User: The target is a bacterial transferase hexapeptide repeat protein from Helicobacteraceae.

Target sequence: MAIFTNNDKQTIGNSGNTSIISQGTRIKGDIVSECNLHIDGSLEGSIIAKSNVVIGKSGNVNGSINAEHLVVSGKLMGNCECSIVEILPQGRIEGEVRARELIIEKTAEFVGHSITHKDNEIKHSFDKSKNIPSNTPKKVENVGDTK

Starting minibinder sequence: GEEIEERNLFYDENNDIAYLVLYYKNSDKVYLYAYDLKTKKLVKRILDEENYGRLRIQGWGLENEGAEPELVEDEEEAERVLKELEEFLKRIQQ

Modelled complex:
């Protein structure tokens, strides 16, 4: 049995600004963001975010989300592609989840497909080959120091 | 009978396993059923508050610390669960 720790739950690096869509706001369209997003309103469309997306308990997204880390306490109907997806208590995803990791907490609901990124194995070997950027590598480190 | 409070119903495409997770209103127990479409085996894990944590799905399948899986040998139970899983699988393949 593998031992899984909750280290991933350590503070998500809050690296800057967060855009908040408050309850009562309805958006029909697409959001492209380099900031974290917190959604307590309704969105019909797509989200492309470079960082974290949180759908709060009153939030409702119908469409697709591409993000690094998605946390759902409200509702997502559609699909998502993320590195990590967490469905918190009372949260619901109905549709397709493509992620390296999908976490479903007690009282969360998931109905649909889970497709794990197969490239995980290739990514790890890709790191080996990076190095041959015959050119000098510019110190390719994980992420801004948050380890 | 006990009333179902919530259910999760999902298919892990990487491992070809369909899952049904049942929570009952008046029980601390959670029933996690896994049907392996390649082997046609249906197993279950019965989790309670002390060993129920979060369900984690990664490239190697669903992981949960706690109870060991056991084969579902009760024909009536297996028929009910498989019917629900098969109906779900038909729906998502439209």
């Amino acid at each position: 049995m593998a031992i899984f720790t909750n280290n991933d739950k350590q503070t998500i690096g809050n690296s800057g600004n967060t855009s908040i869509i408050s309850q009562g706001t309805r958006i029909k369209g697409d959001i492209v963001s380099e900031c974290n997003l917190h959604i307590d309103g309704s969105l019909e469309g797509s989200i492309i975010a470079k960082s974290n997306v949180v759908i709060g308990k009153s939030g409702n997204v119908n469409g697709s989300i591409n993000a690094e880390h998605l946390v759902v306490s409200g509702k997502l109907m559609g699909n998502c592609e993320c590195s990590i997806v967490e469905i918190l208590p009372q949260g619901r995803i109905e549709g397709e989840v493509r992620a390296r990791e999908l976490i479903i907490e007690k009282t969360a609901e998931f109905v649909g497909h889970s497709i794990t990124h197969k490239d995980n194995e290739i990514k790890h070997s890709f790191d080996k080959s990076k190095n041959i950027p015959s050119n000098t590598p510019k110190k390719v480190e994980n992420v801004g120091d948050t380890k | 009978g006990e009333e179902i409070e919530e259910r999760n119903l999902f298919y892990d495409e990487n491992n070809d396993i369909a899952y049904l997770v049942l929570y009952y209103k008046n029980s601390d127990k959670v029933y996690l059923y896994a049907y392996d479409l390649k082997t046609k085996k249906l197993v279950k894990r019965i989790l309670d508050e002390e060993n129920y944590g979060r369900l984690r799905i990664q490239g190697w399948g669903l992981e949960n610390e706690g109870a060991e899986p056991e084969l579902v040998e009760d024909e009536e139970e297996a028929e009910r669960v498989l019917k629900e899983l098969e109906e779900f699988l038909k729906r998502i393949q439209q």

Advisor: Every structure and binding effect described here is predicted by computation rather than measured.

User: In the first round, what does p.Glu13Arg/p.Asn14Glu do to the binder?

Advisor: Predicted binding is reduced. In the starting binder's loop, Glu13 hydrogen-bonds to target His113 and Ser114 and rests against Ile115, while Asn14 hydrogen-bonds to target Thr116. The variant cannot be placed reliably, so its contacts are unknown and neither edit can be singled out. The starting design remains the incumbent.

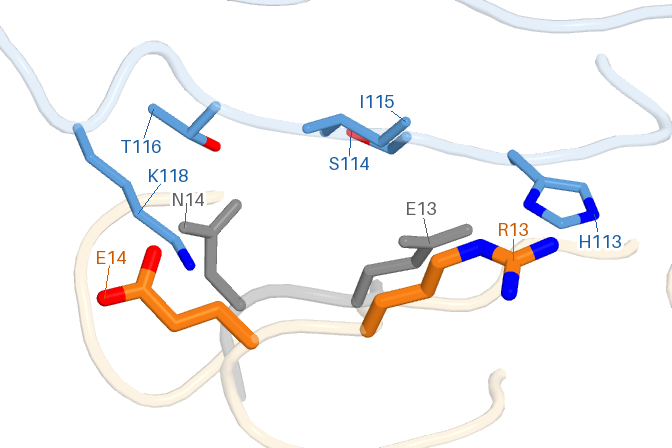
The p.Glu13Arg/p.Asn14Glu variant laid onto the earlier pose, with old side chains gray, new ones orange, and target residues including His113 and Thr116 blue. Each close-up shows one of several predicted models, with close polar atoms joined by dashes; some don't hold up in repeat predictions, and the text doesn't count them.

User: What about p.Tyr11Asn/p.Glu13Asn/p.Asn14Glu?

Advisor: This is a predicted loss, so the incumbent stays. Binder Tyr11, in the first strand, pairs its backbone with target Gly112 and Ser114. Asparagine favors strands less than tyrosine and might loosen that pairing, but the neighboring loop changes too, and no dependable pose emerges.

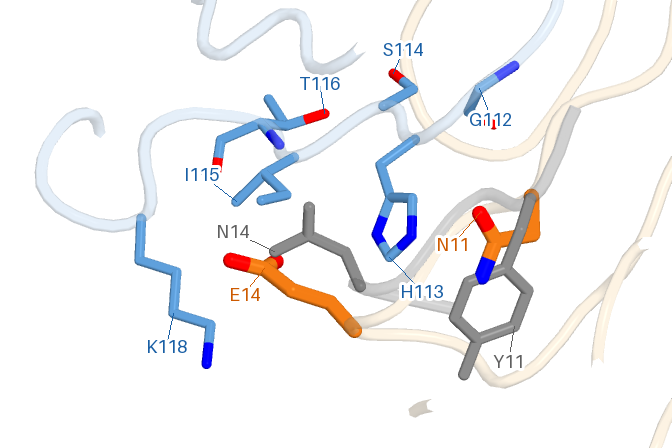
The p.Tyr11Asn/p.Asn14Glu edits overlaid on the earlier pose, beside target Gly112 through Thr116.

User: And p.Asn8Asp alone?

Advisor: Predicted affinity falls, and the edit is dropped. Asn8, in the binder's first strand, hydrogen-bonds to the backbone of target Ala108 and Phe110 and lies against Glu109. The new contacts are uncertain, but aspartate lacks the amide's hydrogen-bond donor and would put negative charge beside that glutamate, either of which could explain the loss.

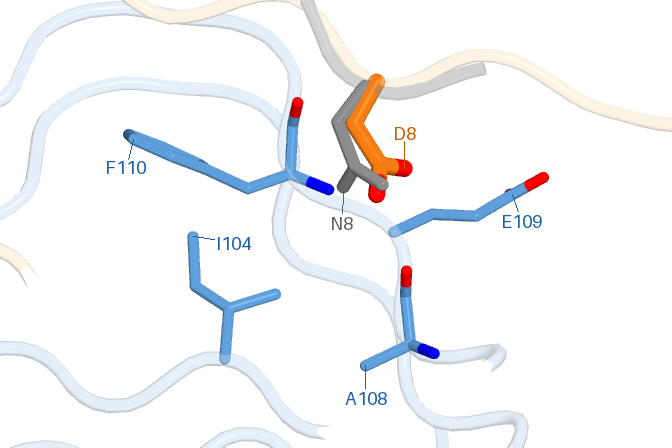
The p.Asn8Asp edit superimposed on the earlier pose, with target Ala108, Glu109 and Phe110.

User: How does p.Glu13Asn/p.Arg56Leu/p.Glu63Trp fare?

Advisor: It is predicted to be deleterious and is not kept. Arg56, in the binder's fifth strand, forms a salt bridge with target Glu101 that leucine cannot make. Binder Glu13 also changes beside target His113, whereas binder loop residue Glu63 has no lasting contact to lose. Without a trustworthy pose, the cause stays open.

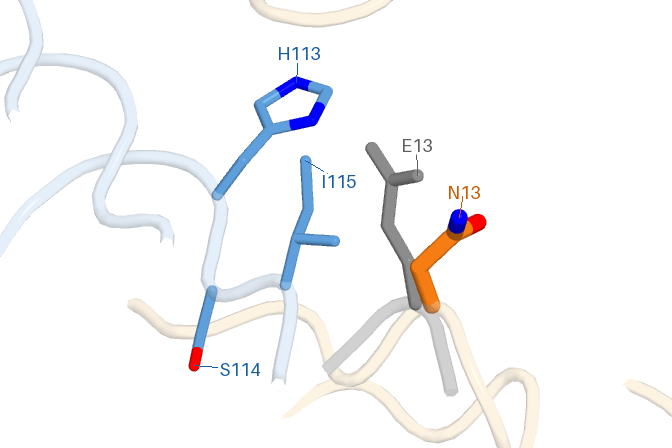
The p.Glu13Asn edit laid onto the earlier pose, near target His113, Ser114 and Ile115.

User: What happens with p.Ile57Leu/p.Gln58Arg?

Advisor: There is a large predicted gain, making this the incumbent. Binder Leu57 retains the fifth strand's backbone pairing and packing with target Leu102, and also reaches target Thr116. Binder Arg58, like the glutamine, lies against target Glu101 and bonds through its backbone to Thr116. The pose shifts, adding a backbone hydrogen bond between binder Gly53 and target Lys106. Positive charge near Glu101 and wider packing may both help, but their effects are not separated.

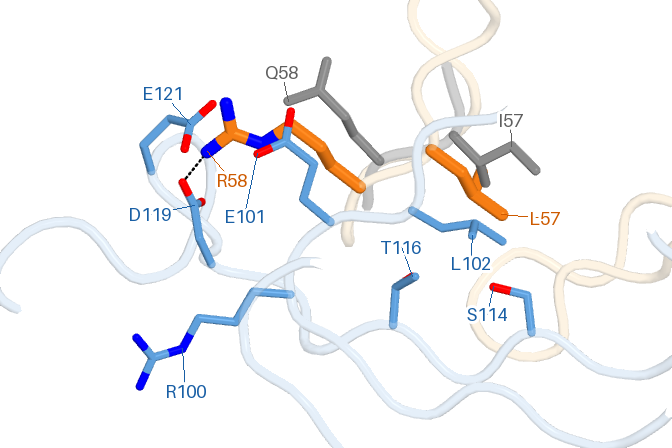
The p.Ile57Leu/p.Gln58Arg edits with target residues including Glu101, Leu102 and Thr116.

User: What does p.Glu6Asn/p.Phe10Val do to that incumbent?

Advisor: Predicted binding is reduced, so both edits are discarded. In the binder's first strand, Asn6 trades packing against target Thr107 for hydrogen bonds to the backbone of Thr107 and Ala108. Binder Phe10 covers target Ile104 and Phe110, but valine reaches only Phe110. Binder Arg58 gains a salt bridge to target Glu101, while binder Gly53 loses its backbone bond. The lost contacts may outweigh the new polar ones.

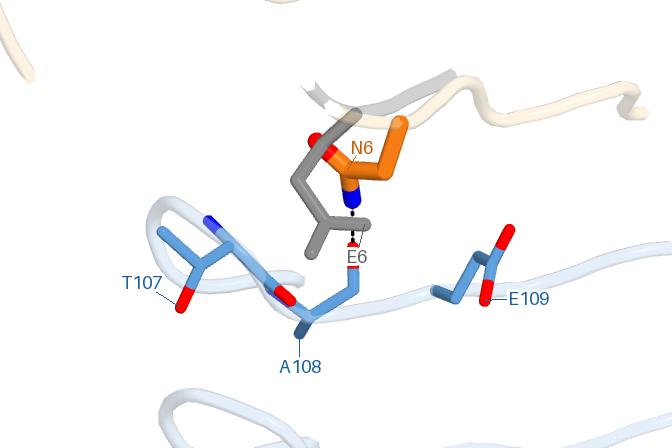
The p.Glu6Asn edit beside target Thr107, Ala108 and Glu109.

User: And p.Glu6Phe/p.Phe10Gly/p.Arg56Met?

Advisor: Predicted affinity falls sharply, and the incumbent stands. Glycine removes the binder ring that covers target Ile104 and Phe110, methionine cannot form the salt bridge to target Glu101, and binder position 6 gains bulk near target Thr107. Any of these could contribute, and the variant's placement is unresolved.

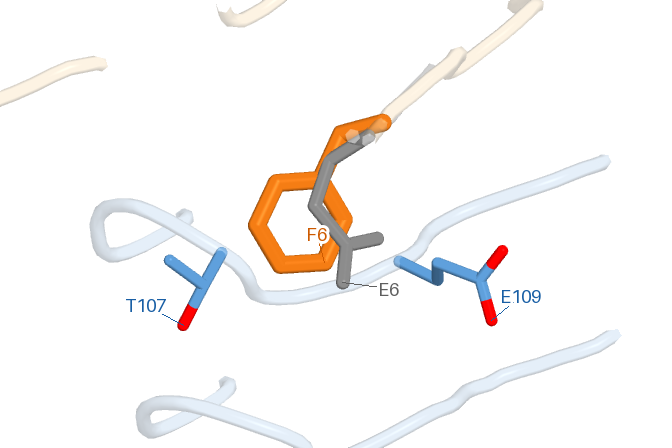
The p.Glu6Phe edit overlaid on the earlier pose, with target Thr107 and Glu109.

User: What comes of p.Val43Leu/p.Leu57Val/p.Trp60Tyr?

Advisor: This round is predicted to be neutral, leaving the incumbent in place. Binder Val57 holds target Leu102 but loses Thr116. Binder Leu43, in the fourth strand, and Tyr60, in a loop, only graze the target, and their predecessors do no more. As the pose shifts, binder Glu49, Leu55 and Arg58 gain interactions with target Lys106, Ile104 and Glu101, respectively, perhaps compensating.

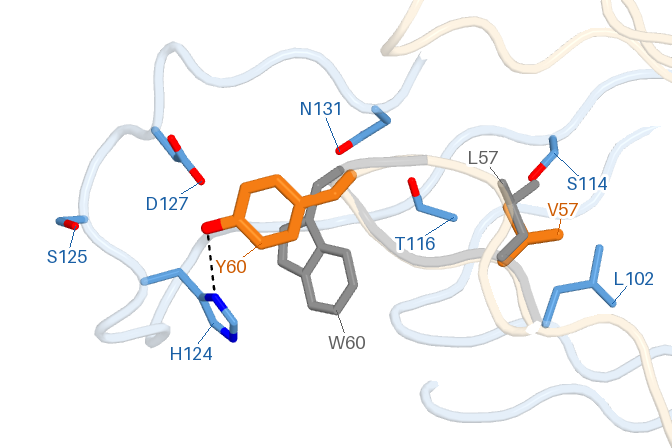
The p.Leu57Val/p.Trp60Tyr edits near target Leu102, Thr116, Ser125 and Asn131, with the old binder laid onto the new pose.

User: How about p.Leu9Pro/p.Arg56Phe?

Advisor: The pair brings a large predicted loss and is set aside. Binder Leu9 pairs its backbone with target Phe110 and Gly112. Proline lacks a backbone amide hydrogen and probably disrupts this pairing, while phenylalanine removes the charge facing target Glu101. There is no reliable pose to check either explanation against.

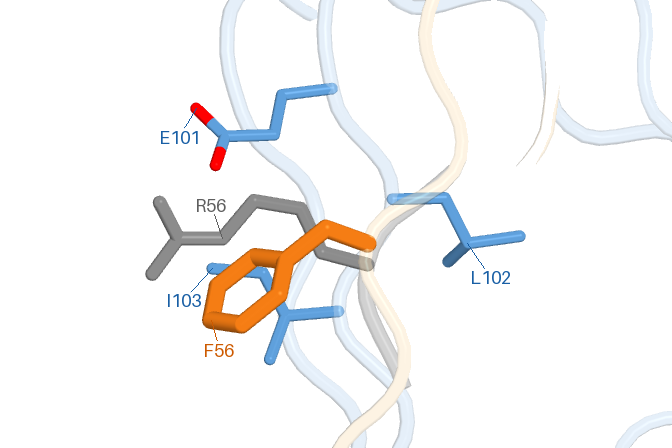
The p.Arg56Phe edit superimposed on the earlier pose, beside target Glu101, Leu102 and Ile103.

User: What is the effect of p.Glu6Gly/p.Leu57Ile?

Advisor: Predicted binding is improved, and this becomes the incumbent. Binder Gly6 gives up packing against target Thr107 but removes a negative charge near target Glu109, plausibly easing repulsion. The restored binder Ile57 keeps target Leu102 and contacts Ile104 in place of Thr116. In the shifted pose, binder Tyr23 meets target Thr107, and binder Arg58 forms a salt bridge with target Glu101. Neither edit can take sole credit.

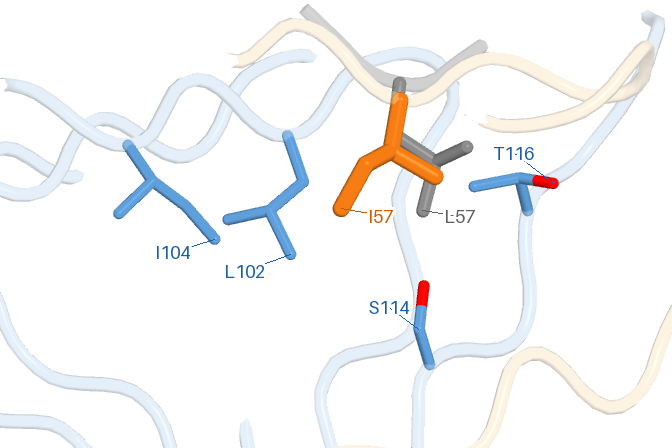
The p.Leu57Ile edit among target Leu102, Ile104, Ser114 and Thr116.

User: What about p.Tyr23Leu?

Advisor: Predicted binding is essentially unchanged, so tyrosine stays. From the binder's second strand, Tyr23 touches target Lys106 and Thr107 and hydrogen-bonds to the Ala108 backbone; leucine keeps only Lys106. Binder Asn14 also loses a hydrogen bond to target Thr116, while binder Leu55 gains packing against target Ile104. The tyrosine's extra contacts therefore seem dispensable or readily offset.

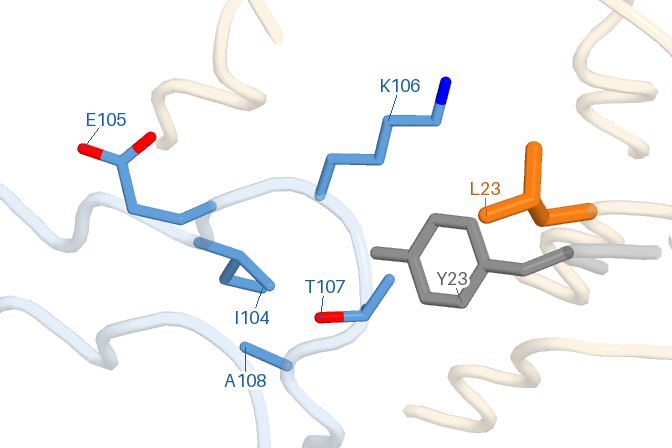
The p.Tyr23Leu edit alongside target Ile104 through Ala108.

User: And p.Tyr52Asp?

Advisor: It is predicted to be strongly deleterious and is not carried forward. Binder loop residue Tyr52 rests against target Lys106, whereas aspartate makes no lasting contact despite its complementary charge. The ring probably supplies packing along the lysine's hydrocarbon stem that a short carboxylate cannot. Binder Asn14 again loses its bond to target Thr116, but that also happens in the previous, neutral round.

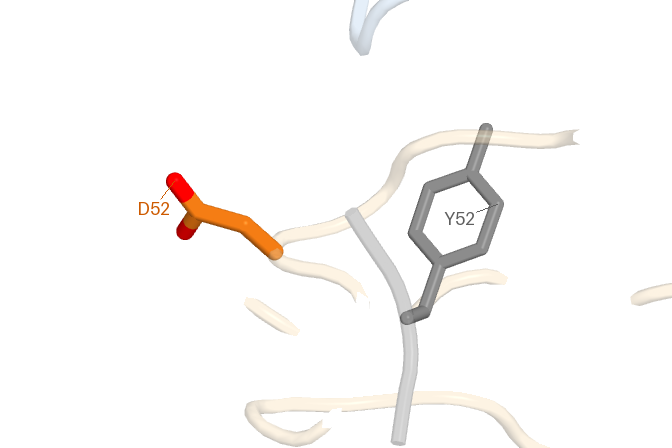
The p.Tyr52Asp edit, with the old binder laid onto the new pose and no target residue close enough to draw.

User: How does p.Trp60Glu fare?

Advisor: Predicted affinity rises, giving a new incumbent. Binder Trp60 has no persistent target contact, and glutamate only brushes target Ile132. Binder Leu55 gains packing against target Ile104, but does so in neutral rounds too, so the contacts do not explain this gain.

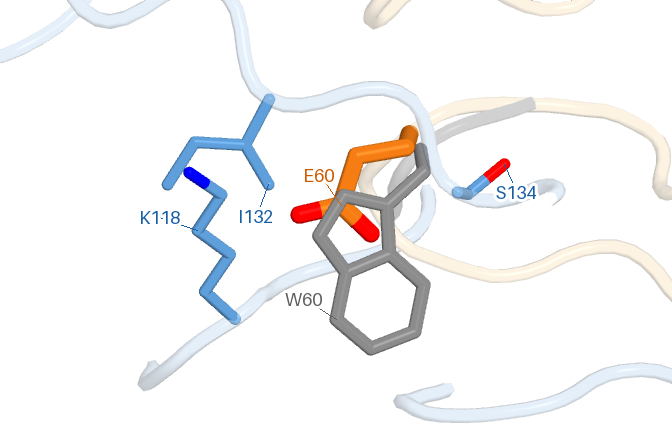
The p.Trp60Glu edit near target Lys118, Ile132 and Ser134, with the old binder laid onto the new pose.

User: What does p.Asn14Pro/p.Arg54Asn/p.Gly59Pro do?

Advisor: It is predicted to be beneficial, and all three loop edits join the incumbent. Binder Pro59 nestles against target Thr116, His117 and Lys118, whereas glycine hardly meets the target. Binder Asn54 keeps the packing against target Ile103 and Glu105 but loses the Glu105 salt bridge, and binder Pro14 gives up hydrogen bonding to target Thr116. Binder Arg56 moves its packing from target Glu101 to Ile103. Added packing and stiffer loops may outweigh the lost polar contacts, though no edit is isolated.

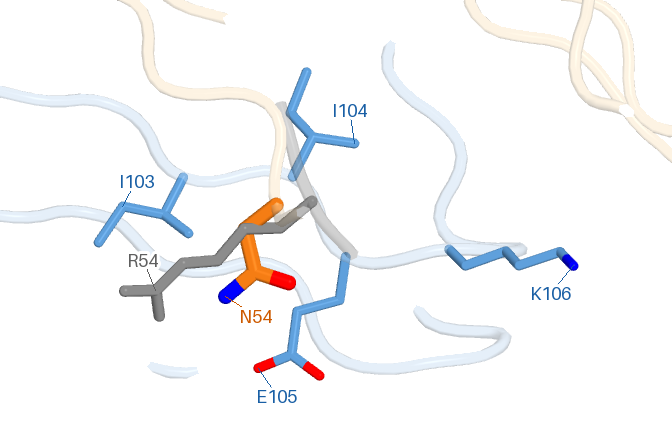
The p.Arg54Asn edit beside target Ile103 through Lys106.

User: And p.Leu55Glu/p.Ile57Val?

Advisor: Predicted binding is greatly reduced, and the incumbent holds. Both binder positions keep their backbone pairing but stop packing against target Ile104. The pose shifts, costing contacts with target Glu109 and Thr107 while adding one with Val111. Since binder Val57 appears in an earlier neutral round, the likelier cause is Glu55 bringing charge to a hydrophobic patch.

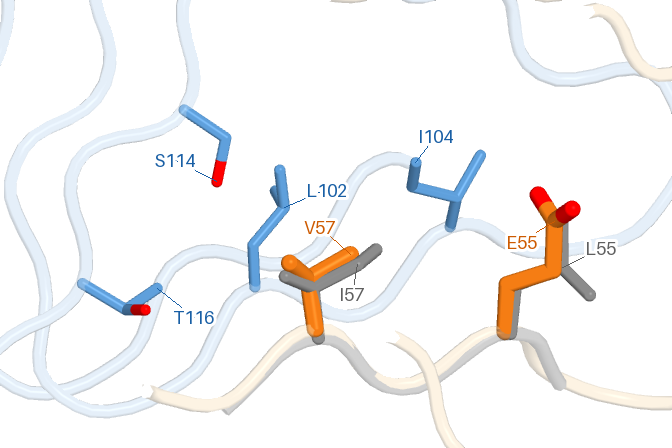
The p.Leu55Glu/p.Ile57Val edits with target Leu102, Ile104, Ser114 and Thr116.

User: Which design is best overall?

Advisor: The incumbent from round fourteen, a large predicted gain over the start. It carries p.Glu6Gly/p.Asn14Pro/p.Arg54Asn/p.Gln58Arg/p.Gly59Pro/p.Trp60Glu.

Its sequence: GEEIEGRNLFYDEPNDIAYLVLYYKNSDKVYLYAYDLKTKKLVKRILDEENYGNLRIRPEGLENEGAEPELVEDEEEAERVLKELEEFLKRIQQ

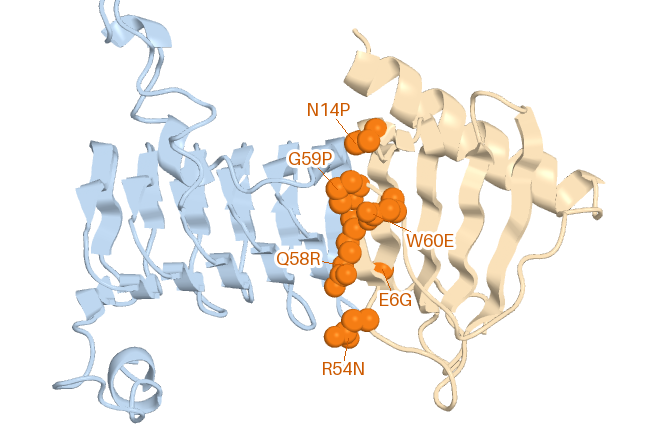
The whole final complex, with the target pale blue, the binder pale orange and side chains differing from the start as orange spheres.

User: What does this target want from a binder?

Advisor: The predictions favor backbone pairing along two strands: binder positions 9 to 13 with target Phe110, Gly112 and Ser114, and binder positions 55 and 57 with target Ile104 and Leu102. Single edits support an amide at binder position 8 and an aromatic ring at 52 over aspartate, and glutamate over tryptophan at 60, while position 23 tolerates leucine.

Combined edits suggest, less firmly, hydrophobic side chains at binder positions 10, 55 and 57 around target Ile104, arginines at 56 and 58 facing target Glu101, and proline at 59 against target Thr116 through Lys118. The predictions disfavor acidic side chains beside target Glu109 or Ile104, and combinations that put proline at binder position 9, shrink binder Phe10 or replace binder Glu13.